Interviewer: What is the target?

Designer: An Amphi-Trp domain-containing protein from Chloroflexota, or possibly one domain of it. The binder is a 125-residue nanobody, numbered sequentially along its chain.

Interviewer: The target sequence is: MSTKSELNLKGKSVKDQLLAVEEILKSITKTNSVEILTNEELLVKYIPPKAIEMKIKIKFKYKDDVWRITLERE

The starting nanobody is: QVQLQESGGGLVQPGGSLRLSCAASGFRSSDYWVGWFRQAPGKEREFVAASSSYLGITNYADSVKGRFTISTDNAKNTVYLQMNSLNSGDTAVYYCAAYERVPIEEGEFTLKPYWGQGTQVTVSS

Predicted complex (target, then binder):
């Protein structure tokens, strides 16, 4: 059974958001998914190369100046 | 249909240089970004470098920082990887990758990766 969690990174520094993303990517298993909320478009560029090598699927949604990035293992 | 073709690989002595090229075609929009990955025998494919012309951002793996430079020629739809001060640890098949924005529904999209066939770089000691 899959679990889904949400992590709001809005308001954190770019450095802290990148560190959090590194930890999130390490934590993704076949049984969970994570949604990330961020104002930093840099994450949209940073995540995909790492996620693709780790077989993590990615979806993006941009609404009201907020990115929602969904990560789940393939 | 997106196609990526790498070239410029070969045999080089330690300390030497090579420039890899990746010609891209078939993208449906200009909203994509490109990167380089490499895979040594018996190892997992690892990130080398990525560039986003949209944000003017480049990122490098720690192992190549200061020695490799990624660049683009938008007129030719070509991405380059300049590799200097090569050592035996750089021996690998190098892959170009591109990530295309693919809409799913209103306001939502995914990124679809495309890979080249790879070009062999061998640094002989």
């Amino acid at each position: 059974m899959s679990t889904k969690s949400e992590l709001n990174l809005k308001g954190k520094s770019v450095k802290d958001q990148l560190l959090a993303v590194e930890e999130i990517l390490k934590s993704i298993t076949k049984t969970n998914s994570v949604e990330i909320l961020t104002n930093e478009e840099l994450l949209v560029k940073y995540i995909p190369p790492k996620a693709i090598e780790m077989k993590i699927k990615i979806k993006f949604k941009y609404k009201d100046d907020v990115w929602r990035i969904t990560l789940e293992r393939e | 249909q997106v196609q990526l073709q790498e070239s410029g690989g070969g045999l080089v002595q330690p300390g030497g240089s090579l420039r890899l090229s990746c010609a891209a075609s078939g993208f449906r929009s200009s909203d994509y970004w490109v990167g380089w990955f490499r895979q040594a025998p018996g190892k997992e494919r690892e990130f080398v470098a990525a560039s986003s012309s949209y944000l003017g951002i480049t990122n490098y793996a720690d192992s190549v920082k200061g020695r490799f430079t990624i660049s683009t020629d938008n007129a030719k739809n070509t991405v380059y990887l300049q590799m200097n001060s090569l050592n035996s640890g750089d021996t690998a098949v190098y892959y170009c990758a591109a990530y295309e924005r693919v809409p799913i529904e209103e306001g939502e999209f995914t990124l679809k990766p495309y890979w080249g066939q790879g070009t062999q770089v061998t640094v002989s000691s």

Where is the site?

Designer: It spans a helical stretch of the target, E41 to I52, and strand residues I58 to Y62 and W67. All structures and outcomes here come from a structural model, so they are plausible predictions that remain unverified. Each trial modifies the best design so far, the template, and is compared with it.

Interviewer: We begin with S29->L in CDR1 and P113->I in CDR3. Neither original residue has steady target contact. What happens?

Designer: There is a predicted gain, and the pair enters the template. I113 nestles against the target's P48, P49 and I52, while L29 makes no lasting contact. The nanobody shifts, its W33 trading those target prolines for W67. Covering a nonpolar patch with isoleucine plausibly helps, though neither substitution is tested alone.

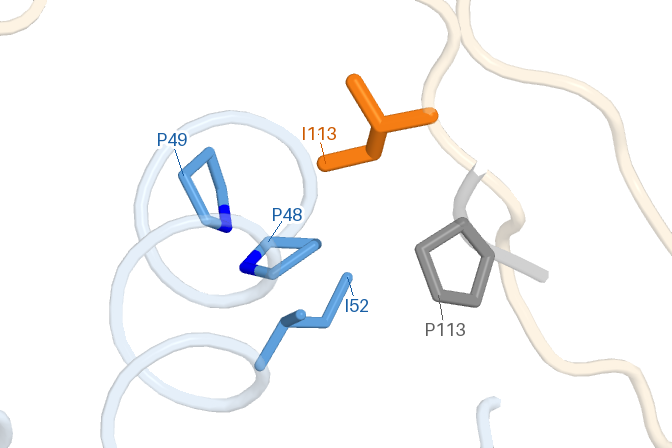
P113->I beside the target's P48, P49 and I52, with the old side chain gray, the new one orange and target residues blue. Throughout, dashed lines are the polar contacts of just the one model drawn; the description keeps to bonds found in a majority of the models.

Interviewer: Next come R101->L and I104->V in CDR3. R101 has no steady partner, and I104 rests on the target's K59.

Designer: The calculation strongly disfavors them, so the template stands. No reliable binding arrangement emerges, and this trial cannot separate losing a charge from shortening a side chain.

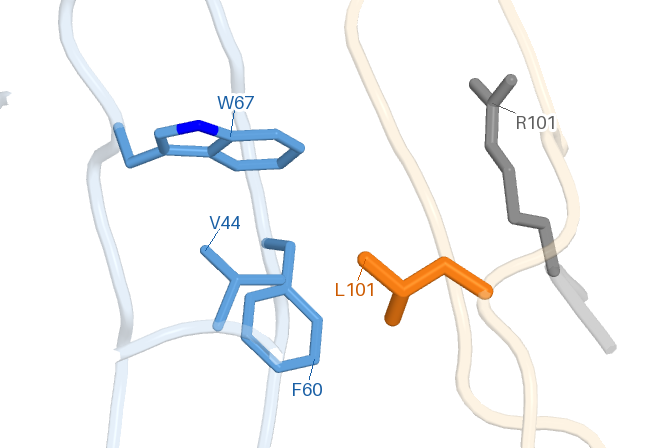
R101->L with the target's V44, F60 and W67.

Interviewer: What about S52->R in CDR2 with I113->Y? S52 grazes the target's E41 and K45, and I113 covers P48, P49 and I52.

Designer: That brings a large predicted loss, with the nanobody's placement uncertain. Both replacements are bulkier, so either might crowd the interface.

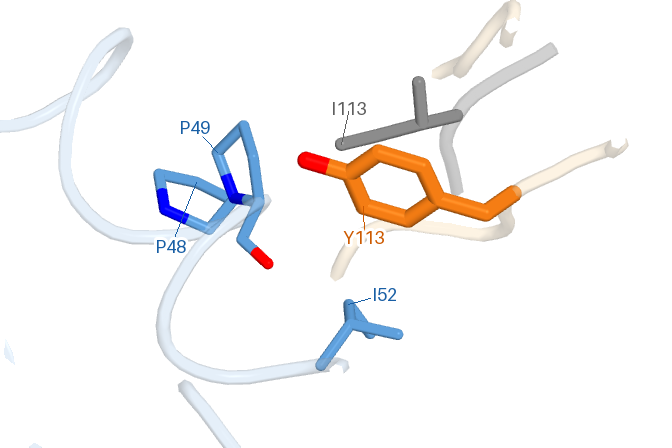
I113->Y with the target's P48, P49 and I52.

Interviewer: And S52->L alone, replacing that light touch on the target's E41 and K45?

Designer: It is heavily disfavored. The nanobody moves, L52 lands on the target's P49, and the binder's W33 leaves V44 and W67. I infer that the spot beside the target's charged pair suits a small polar residue.

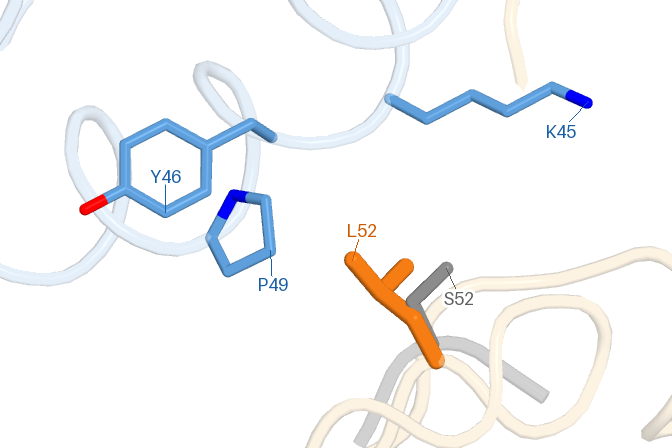
S52->L with the target's K45, Y46 and P49, the old binder overlaid on the new pose.

Interviewer: Suppose R101->L is made by itself, at a position without steady target contact.

Designer: The predicted loss is large, and the model cannot settle on a complex. So this substitution is damaging even without I104->V. Arginine may support the CDR3 conformation, but the contacts offer no explanation.

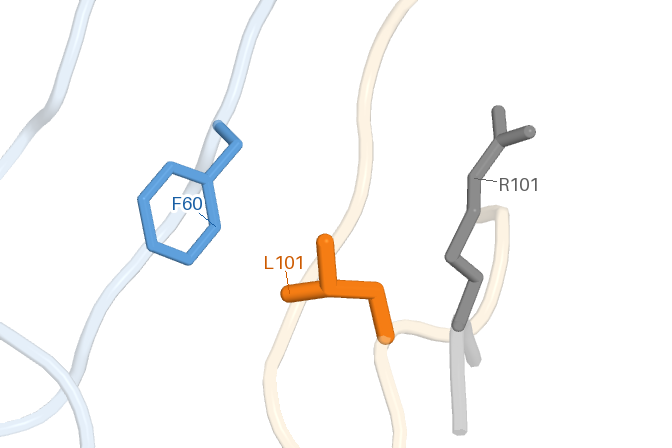
R101->L with the target's F60.

Interviewer: Now S52->R joins F109->L. S52 skims the target's E41 and K45. F109, in CDR3, lies against F60 and W67 and forms a backbone-to-backbone hydrogen bond with F60.

Designer: The pair is strongly disfavored and yields no dependable structure. Leucine could keep the backbone bond but lacks a ring to set against the target's aromatics. Arginine at 52 could equally be responsible.

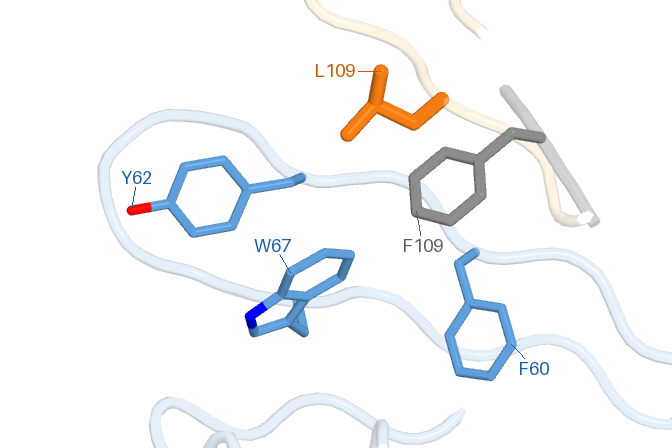
F109->L with the target's F60, Y62 and W67.

Interviewer: How does Y99->F fare? This CDR3 tyrosine contacts the target's K45 and P48 and hydrogen-bonds to the K45 backbone.

Designer: It gives a large predicted loss, leaving the binding position unresolved. Only the hydroxyl is removed, which suggests its hydrogen bond helps anchor the nanobody.

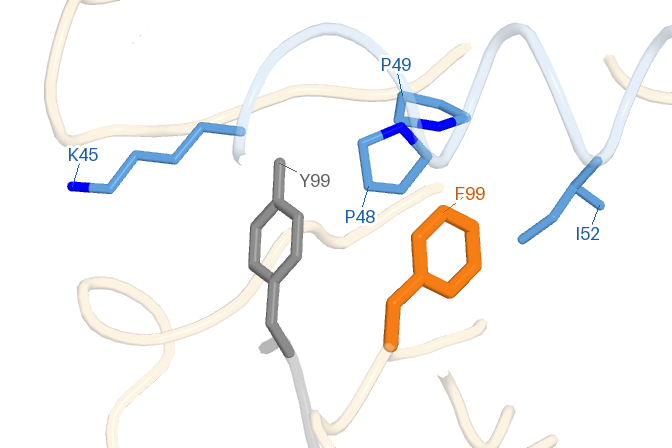
Y99->F with the target's K45, P48, P49 and I52.

Interviewer: Then Y54->S in CDR2. Y54 touches the target's K45 in the starting design but has no steady contact in the template.

Designer: The calculation favors it, and S54 is carried forward. Serine makes no lasting contact either, so the interface does not explain the gain.

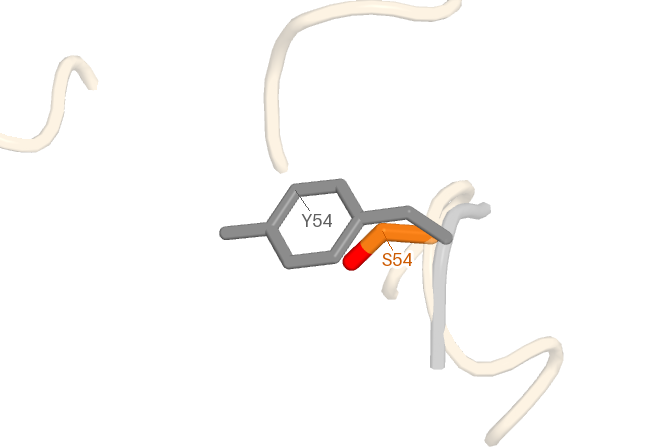
Y54->S, with no target residue near enough to draw.

Interviewer: With S54 in place, what does R101->L do? The arginine still lacks a steady partner.

Designer: Again a large predicted loss. This time L101 reaches the target's V44, F60 and W67, but the nanobody shifts. Its F47 leaves the target's L42 and Y46, and its A50 leaves K45. The new hydrophobic contacts seem to come at the expense of the established fit.

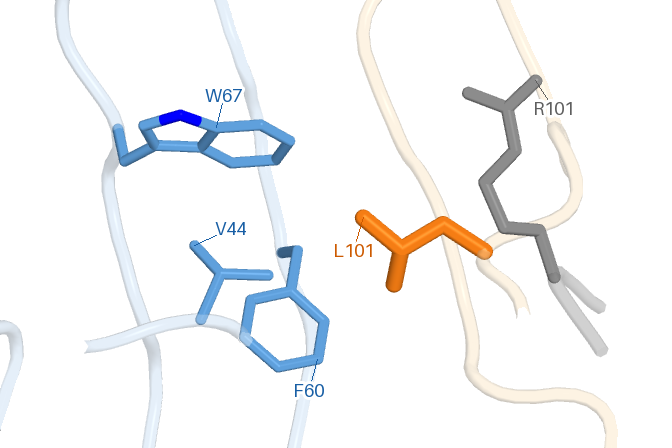
R101->L with the target's V44, F60 and W67.

Interviewer: Consider S52->L with Y99->M. S52 brushes the target's E41 and K45, while Y99 touches K45 and P48 and bonds to the K45 backbone.

Designer: Together they are sharply disfavored. In a displaced pose, L52 meets the target's K45, M99 meets I52, and the binder's F47 loses L42 and Y46. Methionine, like phenylalanine, lacks the hydroxyl, although S52->L is already costly alone on the earlier template.

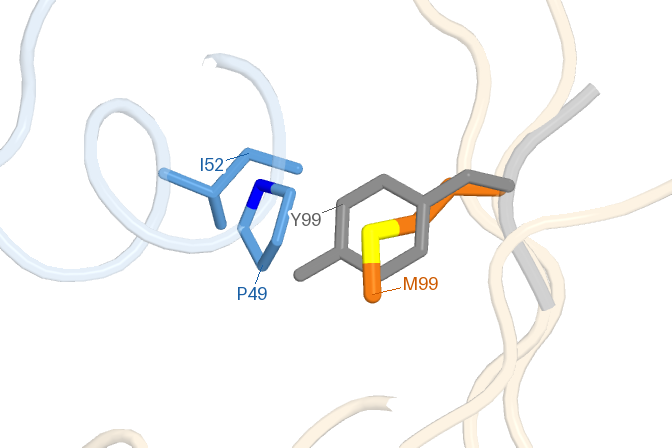
Y99->M with the target's P49 and I52, the old binder overlaid on the new pose.

Interviewer: What of S51->F in CDR2, where serine only just reaches the target's K45?

Designer: A large loss is predicted. F51 finds no steady partner. The binder's I57 loses its contact with the target's E41 and its backbone hydrogen bond to K45, and the binder's F47 loses Y46. The bulky ring probably disturbs the way CDR2 sits.

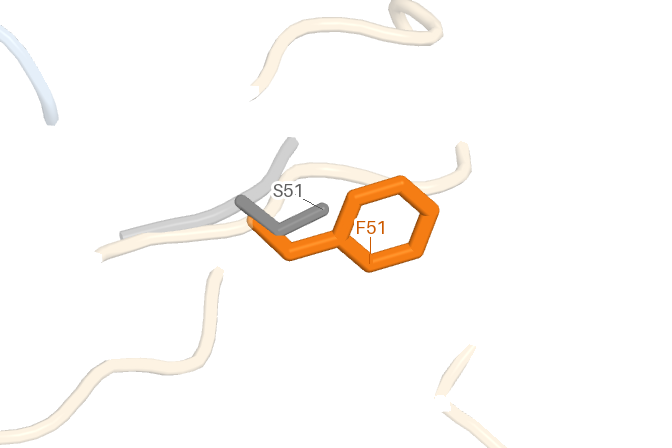
S51->F, with the old binder overlaid on the new pose and no target residue near enough to draw.

Interviewer: Next are I104->V and I113->M. I104 leans on the target's K59, and I113 on P48, P49 and I52.

Designer: They are strongly disfavored, with no trustworthy placement. Flexible methionine may fit the proline patch less well than branched isoleucine, but the shorter valine could also be the cause.

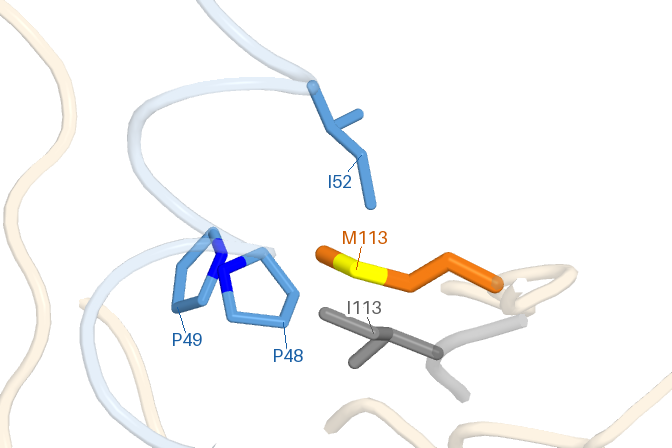
I113->M with the target's P48, P49 and I52.

Interviewer: And L111->G in CDR3? The leucine sits against the target's P48 and F60.

Designer: The result is a large predicted loss and an ill-defined complex. Glycine removes the side chain bridging the target's helical and strand regions, probably leaving a gap and loosening the loop.

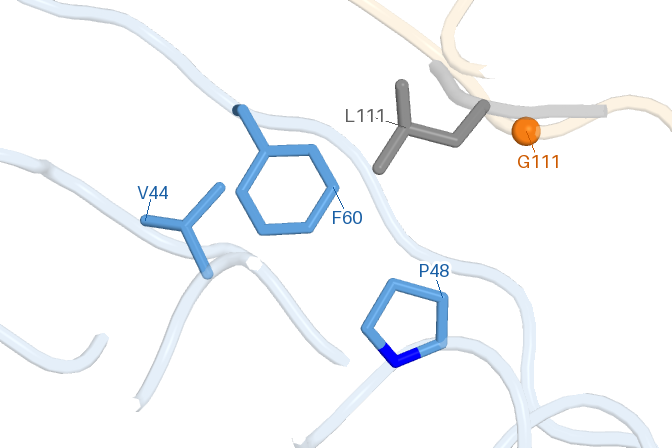
L111->G with the target's V44, P48 and F60.

Interviewer: Take G107->D with L111->I, both in CDR3. G107 lightly touches the target's F60, K61 and Y62, and L111 contacts P48 and F60.

Designer: This is a predicted gain, and both join the template. D107 lies against the target's K61, I111 keeps P48 and F60, and the binder's S52 now hydrogen-bonds to E41 and K45. A negative charge may suit the neighboring lysine, though no salt bridge appears there, and isoleucine preserves the nonpolar bulk. The credit cannot be divided between them.

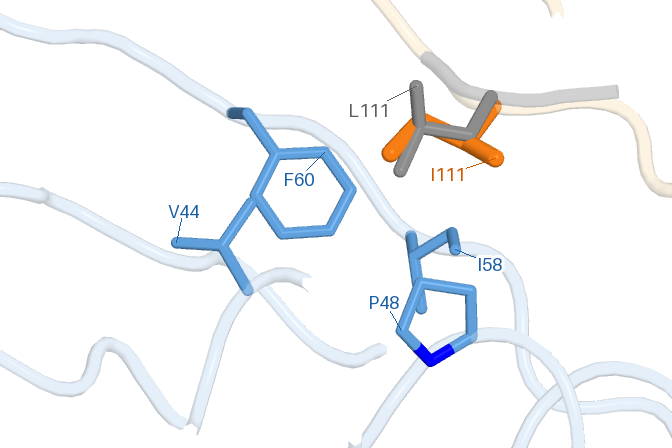
L111->I with the target's V44, P48, I58 and F60.

Interviewer: How about N59->F with I104->V? The binder's N59, in CDR2, touches the target's L42 and hydrogen-bonds to K45, while I104 contacts the target's K59.

Designer: The calculation disfavors them by a wide margin. F59 touches the target's L42 and K45, and V104 retains K59. However, the asparagine's hydrogen bond disappears, as do those from the binder's S52 to E41 and K45. Disruption of this polar network is a likely reason, though valine may contribute.

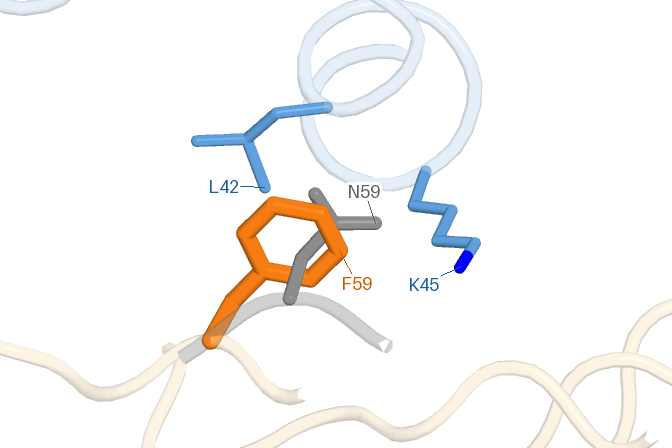
N59->F with the target's L42 and K45.

Interviewer: What follows from D107->E and F109->Y? D107 meets the target's K61, and F109 contacts F60 and W67, with its backbone bond to F60.

Designer: A large predicted loss, with no convincing docked arrangement. Both substitutions look conservative, but the longer acid may fit poorly, or the added hydroxyl may be unwelcome among the target's aromatic rings.

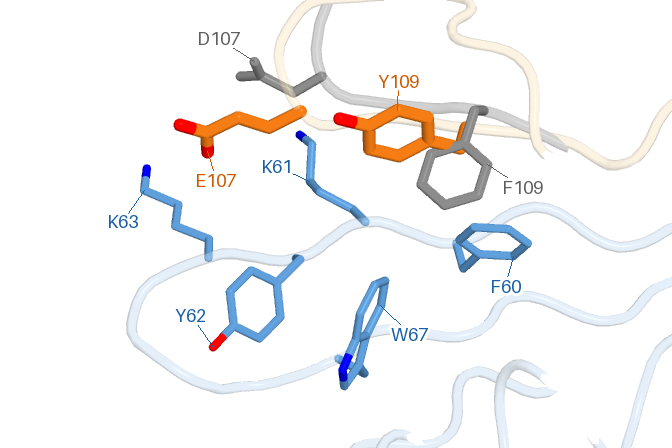
F109->Y and D107->E with the target's F60, K61, Y62, K63 and W67.

Interviewer: Which design comes out best overall?

Designer: The template carrying S29->L, Y54->S, G107->D, L111->I and P113->I. It shows a large predicted gain over the start, and its interface is modelled with confidence.

Its sequence is: QVQLQESGGGLVQPGGSLRLSCAASGFRLSDYWVGWFRQAPGKEREFVAASSSSLGITNYADSVKGRFTISTDNAKNTVYLQMNSLNSGDTAVYYCAAYERVPIEEDEFTIKIYWGQGTQVTVSS

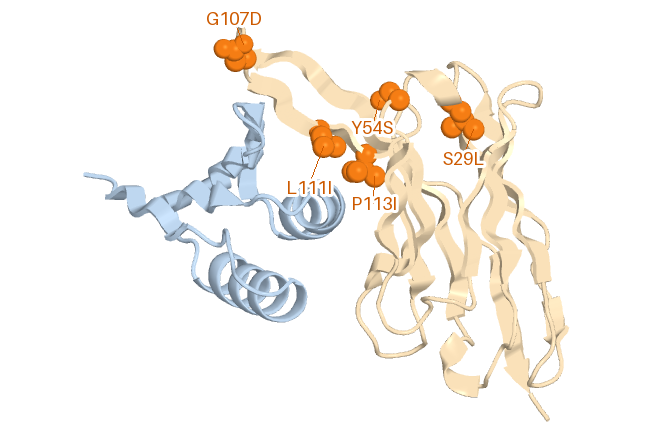
The final complex, with the target pale blue, the binder pale orange and side chains that differ from the start as orange spheres.

Interviewer: So what does this target want from a binder?

Designer: Around the target's E41 and K45, the predictions favor hydrogen-bonding partners: small S52, N59, the backbone of I57 and the hydroxyl-bearing Y99.

The nonpolar surface calls for hydrophobic side chains. I113 covers the target's P48, P49 and I52, I111 spans P48 and F60, and F109 meets F60 and W67. The binder's W33 covers V44, while its framework places F47 on L42 and Y46, and F37 and W115 on P49.

Along the target's strand, the favored design hydrogen-bonds to the backbone through F109 and T110. It meets the lysines with I104 and two acids, D107 beside K61 and E108 in a salt bridge with K59.

The predictions argue against bulk at binder positions 51 and 52, removing the hydroxyl at 99, stripping the side chain at 111, and replacing R101 with leucine. Substitutions at 59, 104, 107, 109 and 113 are tested only in pairs, so those individual preferences are less certain.